Designing a minibinder against a DinB-like protein from Phycisphaerales

The target is a DinB-like domain-containing protein from Phycisphaerales, and the sequence used here may be just one domain of it. The site is a largely helical surface, mixing nonpolar and polar side chains, with loops at its edges.

Target sequence: MRQNTIQCSQFTQGYFQLLIDKTPQDLWFKRPAGVANHVAWQIGHVTVSANNGLKAIGQPSLCDESWDVLYLRGTESVDDASRYQSPDQIVAKYQQVYAALTQAFANADESVLLGDTQIERLVSRFPKQGDFLVFLLTSHLAMHAGQFSTLRKLLGLGHVM

Starting binder, a 67-residue minibinder: MSPFIESFLDTLRSARKRNFYSDASSAFYFFPDILDSDDGDDDDDLSKEDLVELYNAIDDFLEEYFD

A model of the two together, with the target as the first chain:
């Protein structure tokens, strides 16, 4: 069961990395009309979300609080790149946090994954802590990869594969 | 609008209605083949309006489904 999740996540992380690598960094902070966020936000948002997965199982945060202001759900992106970390810093943090989440999921004690979710807003969808981690490693990342790919089309970019 | 995009949006609406994110997640793993594959698909028919709608449908699904 864990191996299927890890394999799905590795595929999805690979696709997400391809989107990162194929998107010119000067476009990362250009928000298309009609959508709330830009490319840099997508990368930062999945990073902060994965970091919340680490925190949910009692592991240390890898993101400072400025990441919440910039990337949490509900924030709107601005076109001013100087408001954000550099593209290289964003990518490095994404890679660090997803590697940590994947390893935490792979190595977690069964009792941690079967433990009840403590964050009230998550309980109805993710009764167990492992359910939330599986979501972050697979569907959540895939949905945001879909938005990332859509942003690339809105910016006039071609296929990544 | 592409038949795949229409089917994808219907899957999101059904998953929201049935409270089943797993149905939606399966559809997401075919998403790269539609938008980012060079294996013969022609996505020149996707309008900016279709792309904005797709982006915001995913946004709405994530916001409403988990709050």
């Amino acid at each position: 069961m864990r191996q299927n999740t890890i394999q799905c996540s590795q595929f999805t992380q690979g696709y997400f990395q391809l989107l990162i690598d194929k998107t010119p960094q000067d476009l990362w902070f250009k928000r298309p009309a009609g959508v709330a966020n830009h490319v840099a936000w997508q990368i930062g948002h999945v990073t902060v979300s994965a970091n919340n997965g680490l925190k949910a199982i009692g592991q240390p945060s890898l993101c400072d609080e400025s990441w919440d202001v910039l990337y949490l759900r509900g924030t709107e992106s601005v076109d001013d790149a100087s408001r954000y970390q550099s593209p290289d810093q964003i990518v490095a943090k994404y890679q660090q946090v997803y590697a940590a989440l994947t390893q935490a999921f792979a190595n977690a004690d069964e009792s941690v994954l079967l433990g009840d979710t403590q964050i009230e807003r998550l309980v109805s969808r993710f009764p167990k802590q492992g359910d939330f981690l599986v979501f972050l490693l697979t569907s959540h990342l895939a949905m945001h990869a879909g938005q990332f790919s859509t942003l690339r089309k809105l910016l006039g970019l071609g296929h990544v594969m | 609008m592409s038949p795949f995009i229409e089917s994808f949006l219907d899957t999101l609406r059904s998953a929201r209605k049935r409270n089943f994110y797993s149905d939606a997640s399966s559809a997401f793993y075919f998403f790269p083949d539609i938008l980012d594959s060079d294996d013969g698909d022609d996505d020149d028919d996707l309008s900016k309006e279709d792309l904005v709608e797709l982006y915001n449908a995913i946004d709405d699904f994530l916001e409403e489904y988990f709050d």

Every structure and outcome here comes from computational prediction, and none has been measured in an assay.

In the starting model, the binder's second helix lies against the target's Phe11, Tyr15 and Ala142, with binder Asp36 at its end reaching target Arg152. Its third helix runs from the target's Val35 and Leu154, past Gln147 and Met143, to Phe126 and Phe135. Each trial makes its mutations, always in the binder, on the best design so far, which I call the reference.

Trial 1 combines N19D and F31Q, and the pair is predicted to reduce affinity. Binder Asn19 only grazes target Arg125, and the aspartate finds no steady partner. Binder Gln31 keeps the phenylalanine's contact with target Gly146 and adds packing and a hydrogen bond with Tyr15. However, the binder shifts, and its Phe28, Pro32 and Leu35 all lose packing, which may outweigh that gain. The starting design remains the reference.

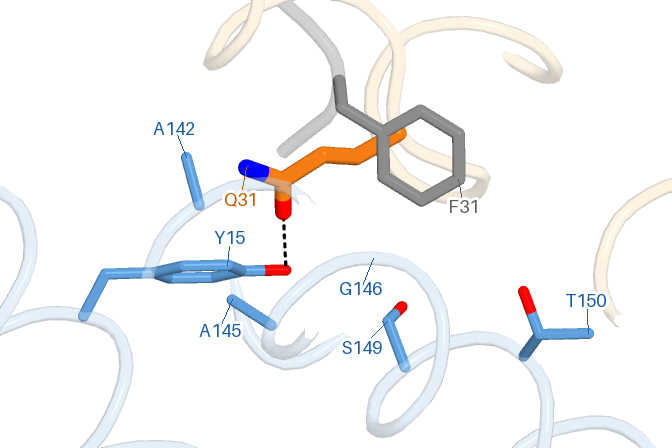
F31Q near target Tyr15, Gly146 and Ser149, with the old side chain in gray, the new one in orange and target residues in blue. The close-ups each come from a single predicted structure, whose polar contacts are dashed; the text goes by what most predictions agree on, which may be fewer bonds.

In trial 2, the predicted affinity with V52L and I58Y trails that of the reference. Binder Leu52 still touches the target's Gly34 and Leu154 but loses the valine's contact with Val35. Binder Tyr58 retains target Met143 and Gln147 and reaches Gly146. Contacts also rearrange along the second helix, where binder Leu35 lets go of target Ser149 and Lys153. The larger side chains may disturb how the helices sit, though neither can be blamed alone, and both are dropped.

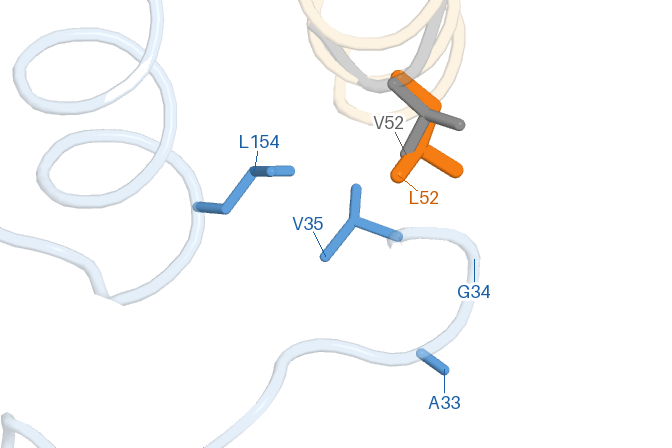
V52L beside target Gly34, Val35 and Leu154.

With I58H in trial 3, the binder is predicted to underperform the reference by a wide margin. Binder Ile58 packs against the target's Met143 and Gln147, whereas the histidine variant cannot be placed on the target with confidence. I infer that a polar ring is a poor substitute for this compact aliphatic side chain, but there are no reliable new contacts to inspect. The isoleucine stays.

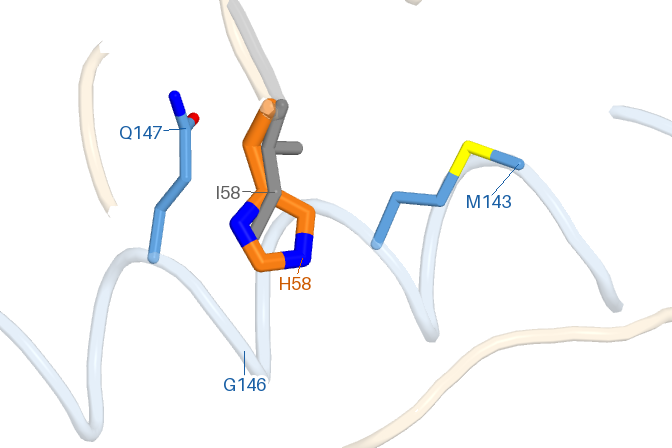
I58H with target Met143, Gly146 and Gln147.

Trial 4 pairs P32H with D33Y, and the predicted result is an improvement. Binder His32 keeps the proline's contact with target Tyr15 and extends to Met161, while neither residue at position 33 has a steady partner. Binder Leu12 also gains packing on target Met143, and binder Asp38 a hydrogen bond to target His159. Replacing a proline may ease the helix as well as add surface, but the two mutations' contributions cannot be separated. Both enter the new reference.

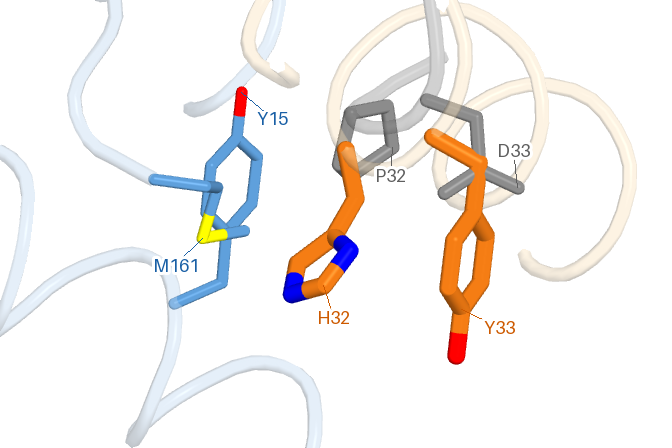
P32H and D33Y with target Tyr15 and Met161.

For L62T in trial 5, computed affinity declines. Binder Leu62 covers the target's Met143 and His144, while threonine reaches only Met143, and binder Leu12 loses its own contact with that methionine. A short, partly polar side chain probably leaves this patch underfilled, so the leucine is retained.

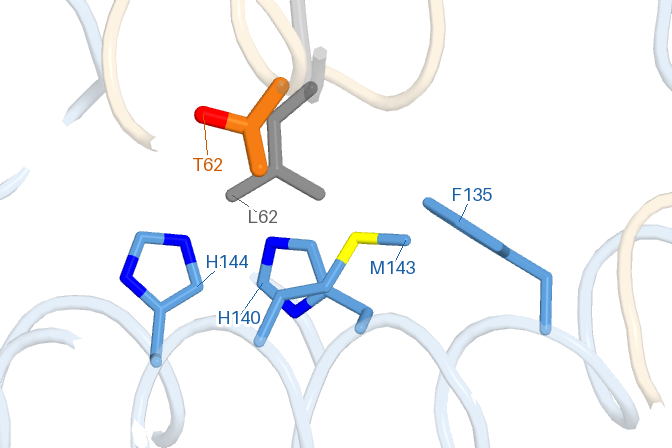
L62T among target Phe135, His140, Met143 and His144.

In trial 6, Y21L and D36F make the modelled binder less sticky toward the target. Binder Asp36 forms a salt bridge with target Arg152, hydrogen bonds with Tyr15 and Ser149, and backbone bonds with Val160 and Met161. Phenylalanine makes none of these, and the binder moves. Binder Tyr21, which in this reference only brushes target Asn4, becomes a leucine against Phe135, Ser139 and Met143. That packing apparently cannot repay the lost polar network, and the pair is discarded.

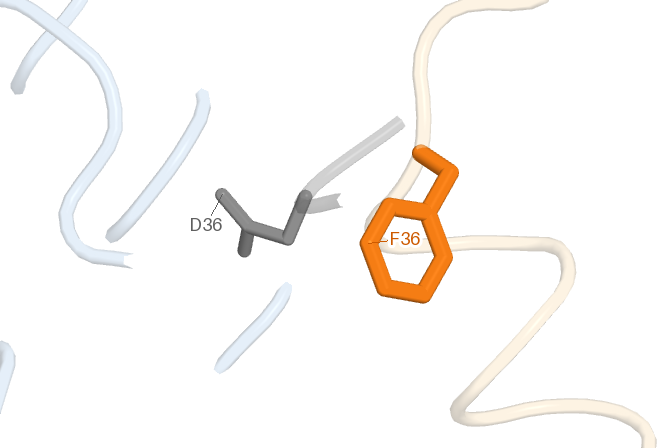
D36F with the old binder laid onto the new pose, where no target residue is near enough to be drawn.

Trial 7, N56Q, is predicted to be about neutral for affinity. Binder Asn56 hydrogen bonds to the backbone of target Gly34, while the longer glutamine has no steady contact. Elsewhere, binder Ala24 picks up target Ser139. The hydrogen bond seems either to be worth little or to be offset, and the reference is unchanged.

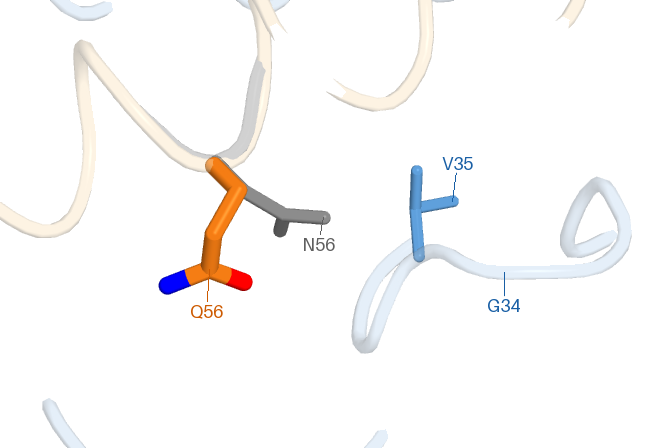
N56Q beside target Gly34 and Val35.

With K48M and Y55L in trial 8, predicted affinity falls far short of the reference, and the model finds no trustworthy placement for the binder. Binder Lys48 only grazes target Leu154. Binder Tyr55, by contrast, packs on the target's Val35, Gln147 and Leu151 and hydrogen bonds to Gln42. Leucine lacks both its ring and its hydroxyl, making Y55L the likelier cause, although it is not tested alone. Neither mutation is kept.

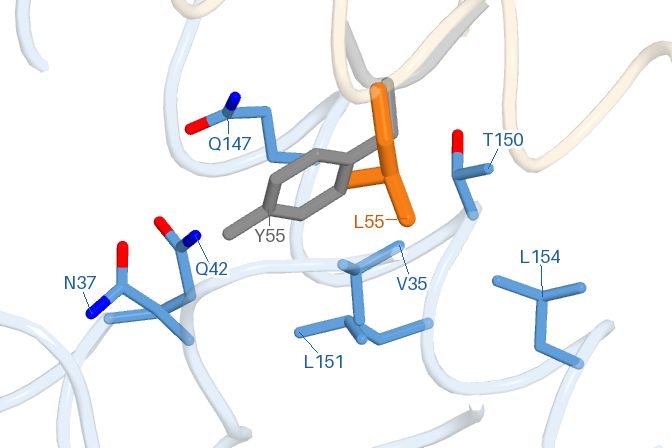
Y55L among target Val35, Gln42, Gln147 and Leu151.

Trial 9 brings in Y21K and D36Y, and this variant is expected to underperform the reference. Neither new side chain holds a steady contact. Little is given up at binder position 21, but the whole Asp36 network disappears again, the binder shifts, and its His32 leaves the target's Tyr15 and Met161. A tyrosine hydroxyl seems no replacement for a small carboxylate next to target Arg152, though position 21 again changes alongside it. The reference stands.

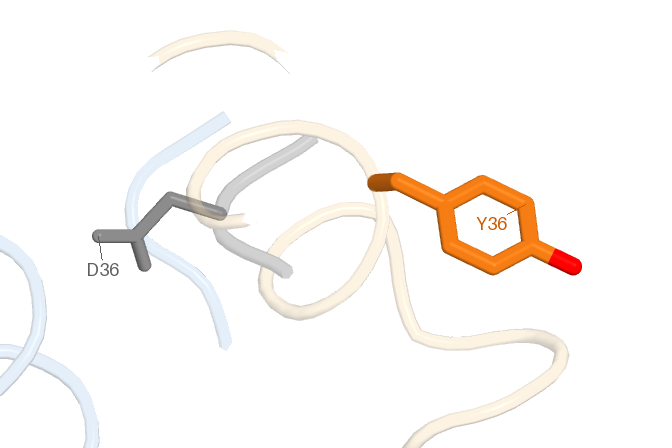
D36Y with the old binder superposed on the new pose, and no target residue close enough to show.

Trial 10, F28M, is a predicted gain. In the current reference, binder Phe28 packs only on target Tyr15, whereas methionine touches Phe11, Thr12, Tyr15 and Ala142. Binder His32 now reaches target Phe11 too. A flexible nonpolar chain can plausibly follow the surface between these target helices better than a rigid ring can. F28M is carried into the reference.

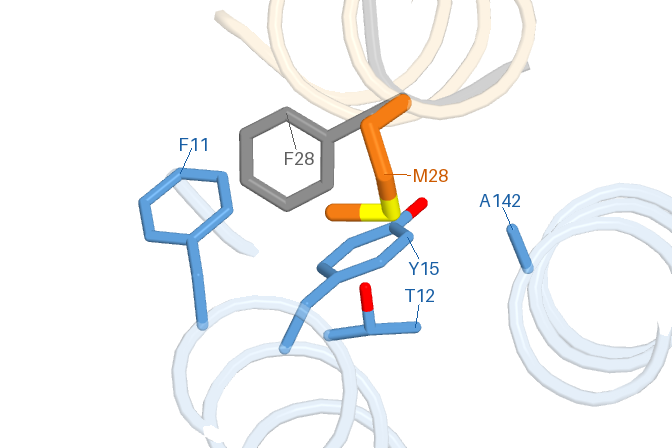
F28M among target Phe11, Thr12, Tyr15 and Ala142.

For Y21F in trial 11, predicted affinity drops. Binder Tyr21 now rests on target Cys8, and phenylalanine keeps that contact while adding Asn4 and Thr5. The only chemical difference is the missing hydroxyl, and the contacts do not explain the decline. The tyrosine stays.

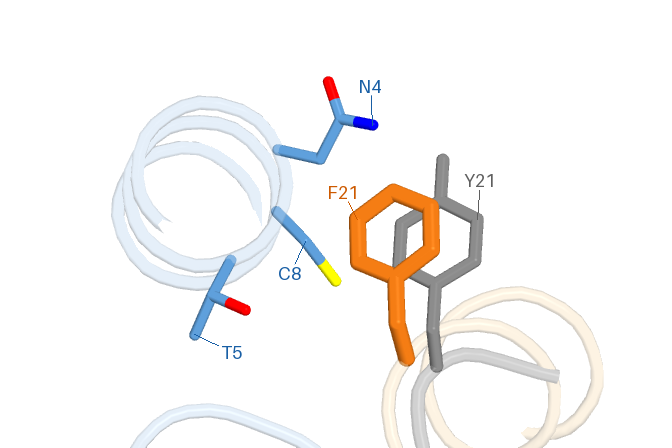
Y21F beside target Asn4, Thr5 and Cys8.

In trial 12, A24L leaves the modelled binder much less sticky. Binder Ala24 sits against target Thr138, while leucine touches Ser139 instead. Binder Ala27 loses target Met143, and farther away binder Asp43 and Glu63 lose packing on target His159 and Arg73. The helix probably lies too close to the target here to accommodate a larger side chain, and the alanine is retained.

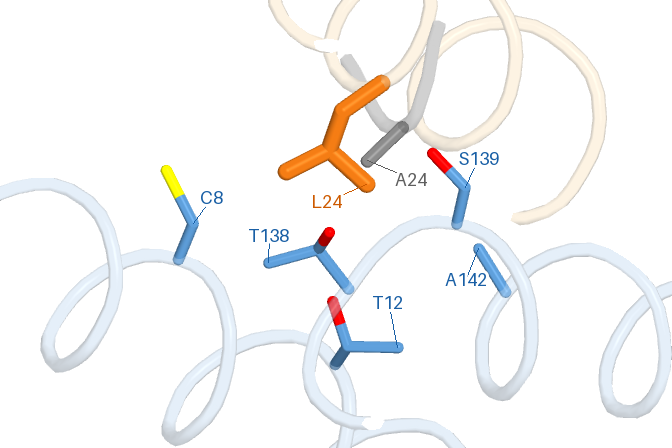
A24L with target Thr138, Ser139 and Ala142.

Trial 13, Y65N, sharply reduces predicted affinity. Binder Tyr65 packs on the target's Phe126 and Phe135, and asparagine trades that for hydrogen bonds to Arg125. Binder Phe66 gains target Phe126, but binder Glu63 loses its salt bridge to target Arg73. The new polar contacts seem a poor exchange for a ring covering an aromatic patch, so the mutation is dropped.

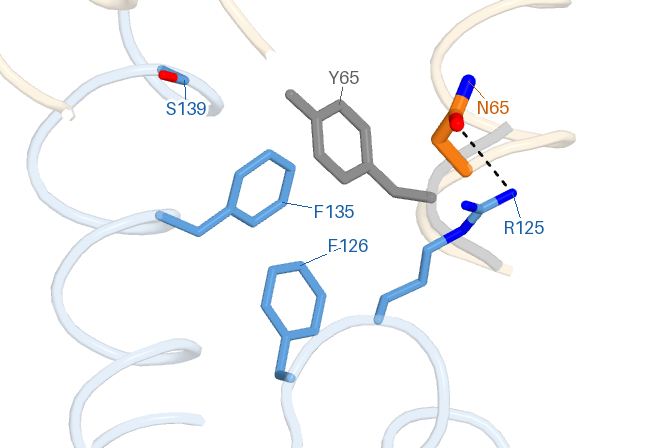
Y65N near target Arg125, Phe126 and Phe135.

In trial 14, the computed affinity with L54N and I58L lies far below that of the reference. Binder Leu54 only brushes target Thr150, and asparagine has no steady contact. Binder Leu58 keeps target Gln147 but loses Met143. The binder shifts, and its Phe20, Ala24 and Ala27 lose packing. Side-chain shape may matter at position 58, or a polar residue at 54 may unsettle the binder's own fold. Neither mutation is carried forward.

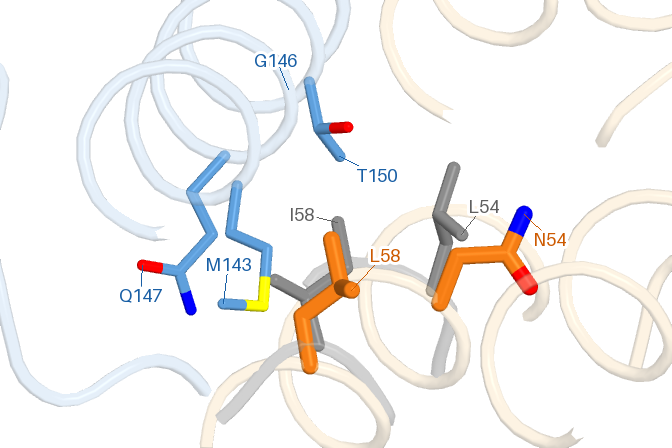
I58L and L54N with target Met143, Gln147 and Thr150.

With D23R in trial 15, the binder is predicted to bind less well than the reference. Binder Asp23 lightly touches the target's Ser139 and Met143, and arginine just grazes Ser139. Binder Tyr21 gains target Asn4, while binder Asp43 loses target His159. The charge reversal may matter, but these small contact changes give no clear reason. The aspartate remains.

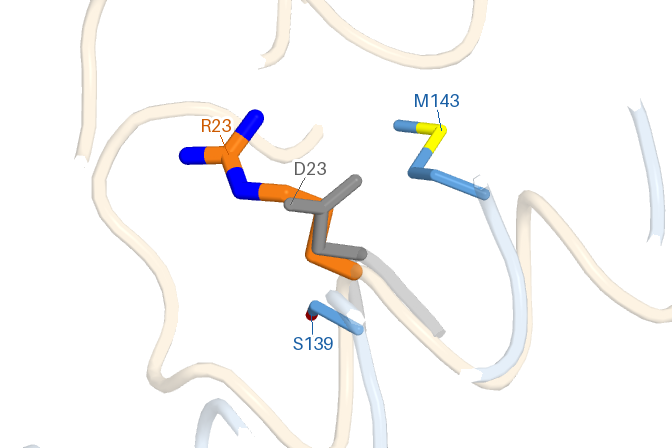
D23R beside target Ser139 and Met143.

Trial 16, H32N, is a predicted setback. Binder His32 packs on the target's Phe11, Tyr15 and Met161. Asparagine keeps only Tyr15 of these and hydrogen bonds to the backbone of Ala142 and Gly146. Binder Tyr21 gains target Phe126 as binder Phe20 loses it, and binder Leu12 leaves target Met143. This suggests that the histidine ring's packing is worth more than the added hydrogen bonds, and the reference keeps it.

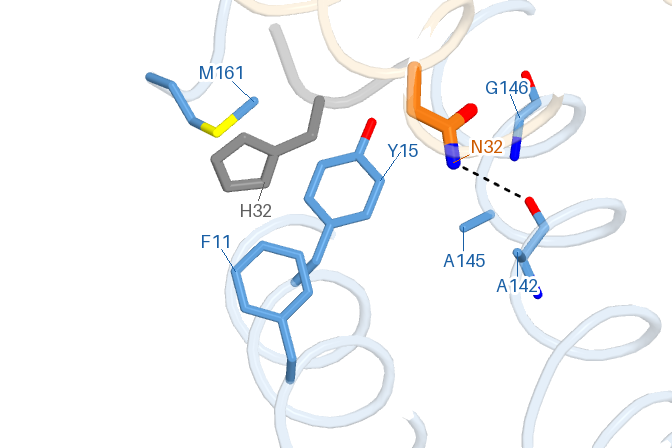
H32N among target Phe11, Tyr15, Ala142, Gly146 and Met161.

For E64V in trial 17, predicted affinity falls steeply. Both residues hydrogen bond to target Arg125 through the binder's backbone, and the only loss is binder Glu63's packing on target Arg73. That hardly accounts for so large an effect. Valine's weaker preference for helices, or the removal of a negative charge near the arginine, could contribute. The glutamate stays.

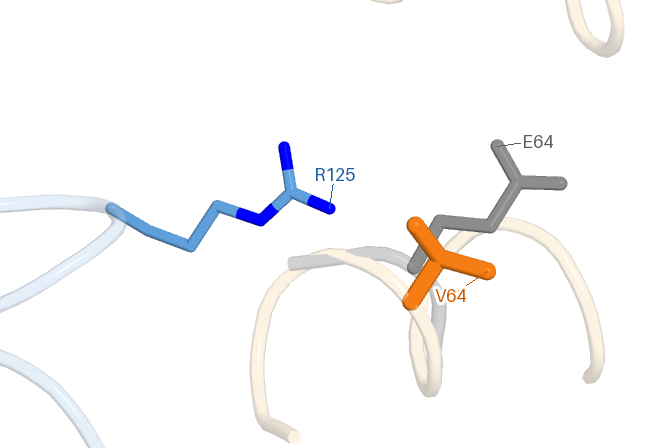
E64V next to target Arg125.

In trial 18, L54I and L62M make the modelled binder far less sticky. Binder Ile54 packs on target Thr150, which the leucine only brushed, and binder Met62 keeps target Met143 while exchanging His144 for His140. The second helix gains some contacts, but binder Phe20 comes away from the target's Phe126, Val134 and Phe135. That loss may be the main cost, though it cannot be assigned to either mutation. Both are set aside.

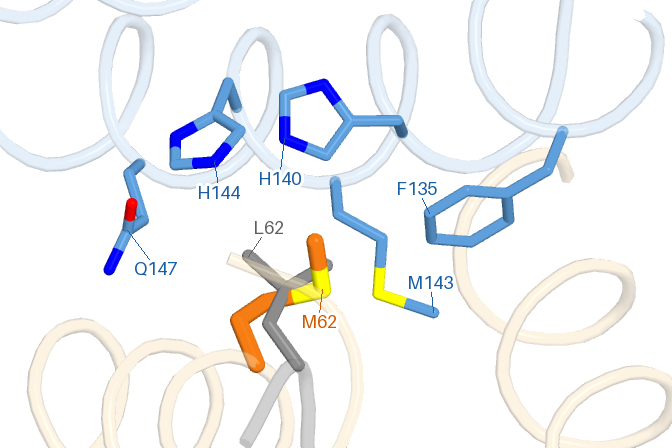
L62M among target Phe135, His140, Met143 and His144.

Trial 19, D38E, is predicted to enhance affinity. In the loop after the second helix, binder Asp38 hydrogen bonds to target His159. Glutamate packs against that histidine instead and makes a backbone-to-backbone hydrogen bond with target Met161. The extra methylene may let the loop settle against this stretch of the target while keeping its charge. The mutation is kept.

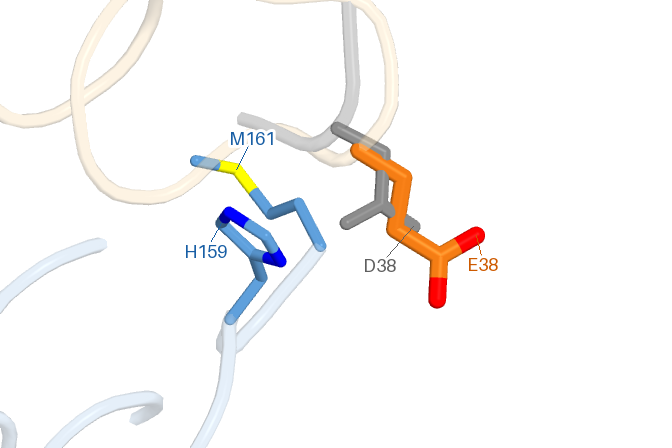
D38E beside target His159 and Met161.

The best design overall therefore carries F28M, P32H, D33Y and D38E. It is predicted to bind far better than the starting design, and its interface is modelled with confidence.

Final binder: MSPFIESFLDTLRSARKRNFYSDASSAMYFFHYILDSEDGDDDDDLSKEDLVELYNAIDDFLEEYFD

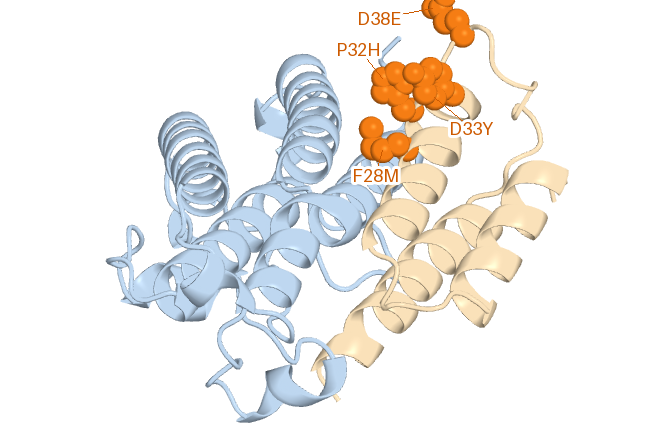
The final complex, with the target in pale blue, the binder in pale orange and the side chains that differ from the start as orange spheres.

Along the binder's second helix, the predictions favor a small alanine at 24 against target Thr138, a flexible methionine at 28 between target Phe11, Tyr15 and Ala142, and a histidine ring at 32 reaching target Met161. Binder Phe20 covers the target's Phe126 and Phe135, and tyrosine is preferred to phenylalanine at 21. Binder Tyr33 ends up touching target Phe11, but its own contribution is untested. Where this helix gives way to the loop, the models favor acidic residues: binder Asp36 for target Arg152, Tyr15 and Ser149, and binder Glu38 alongside target His159.

On the third helix, they favor binder Tyr55 to combine packing with a hydrogen bond to target Gln42, binder Ile58 and Leu62 around target Met143, and an aromatic residue at 65 on the target's phenylalanine pair. The evidence at binder positions 36 and 55 comes only from paired mutations. Binder Asp23, Leu54 and Glu64 also look best left alone despite their slight side-chain contact, while position 56 tolerates glutamine. The changes to avoid, on these predictions, are bulk at 24, aromatic rings at 36, and polar substitutes at 58, 62 or 65. At both 32 and 65, trading ring packing for new hydrogen bonds lowers predicted affinity.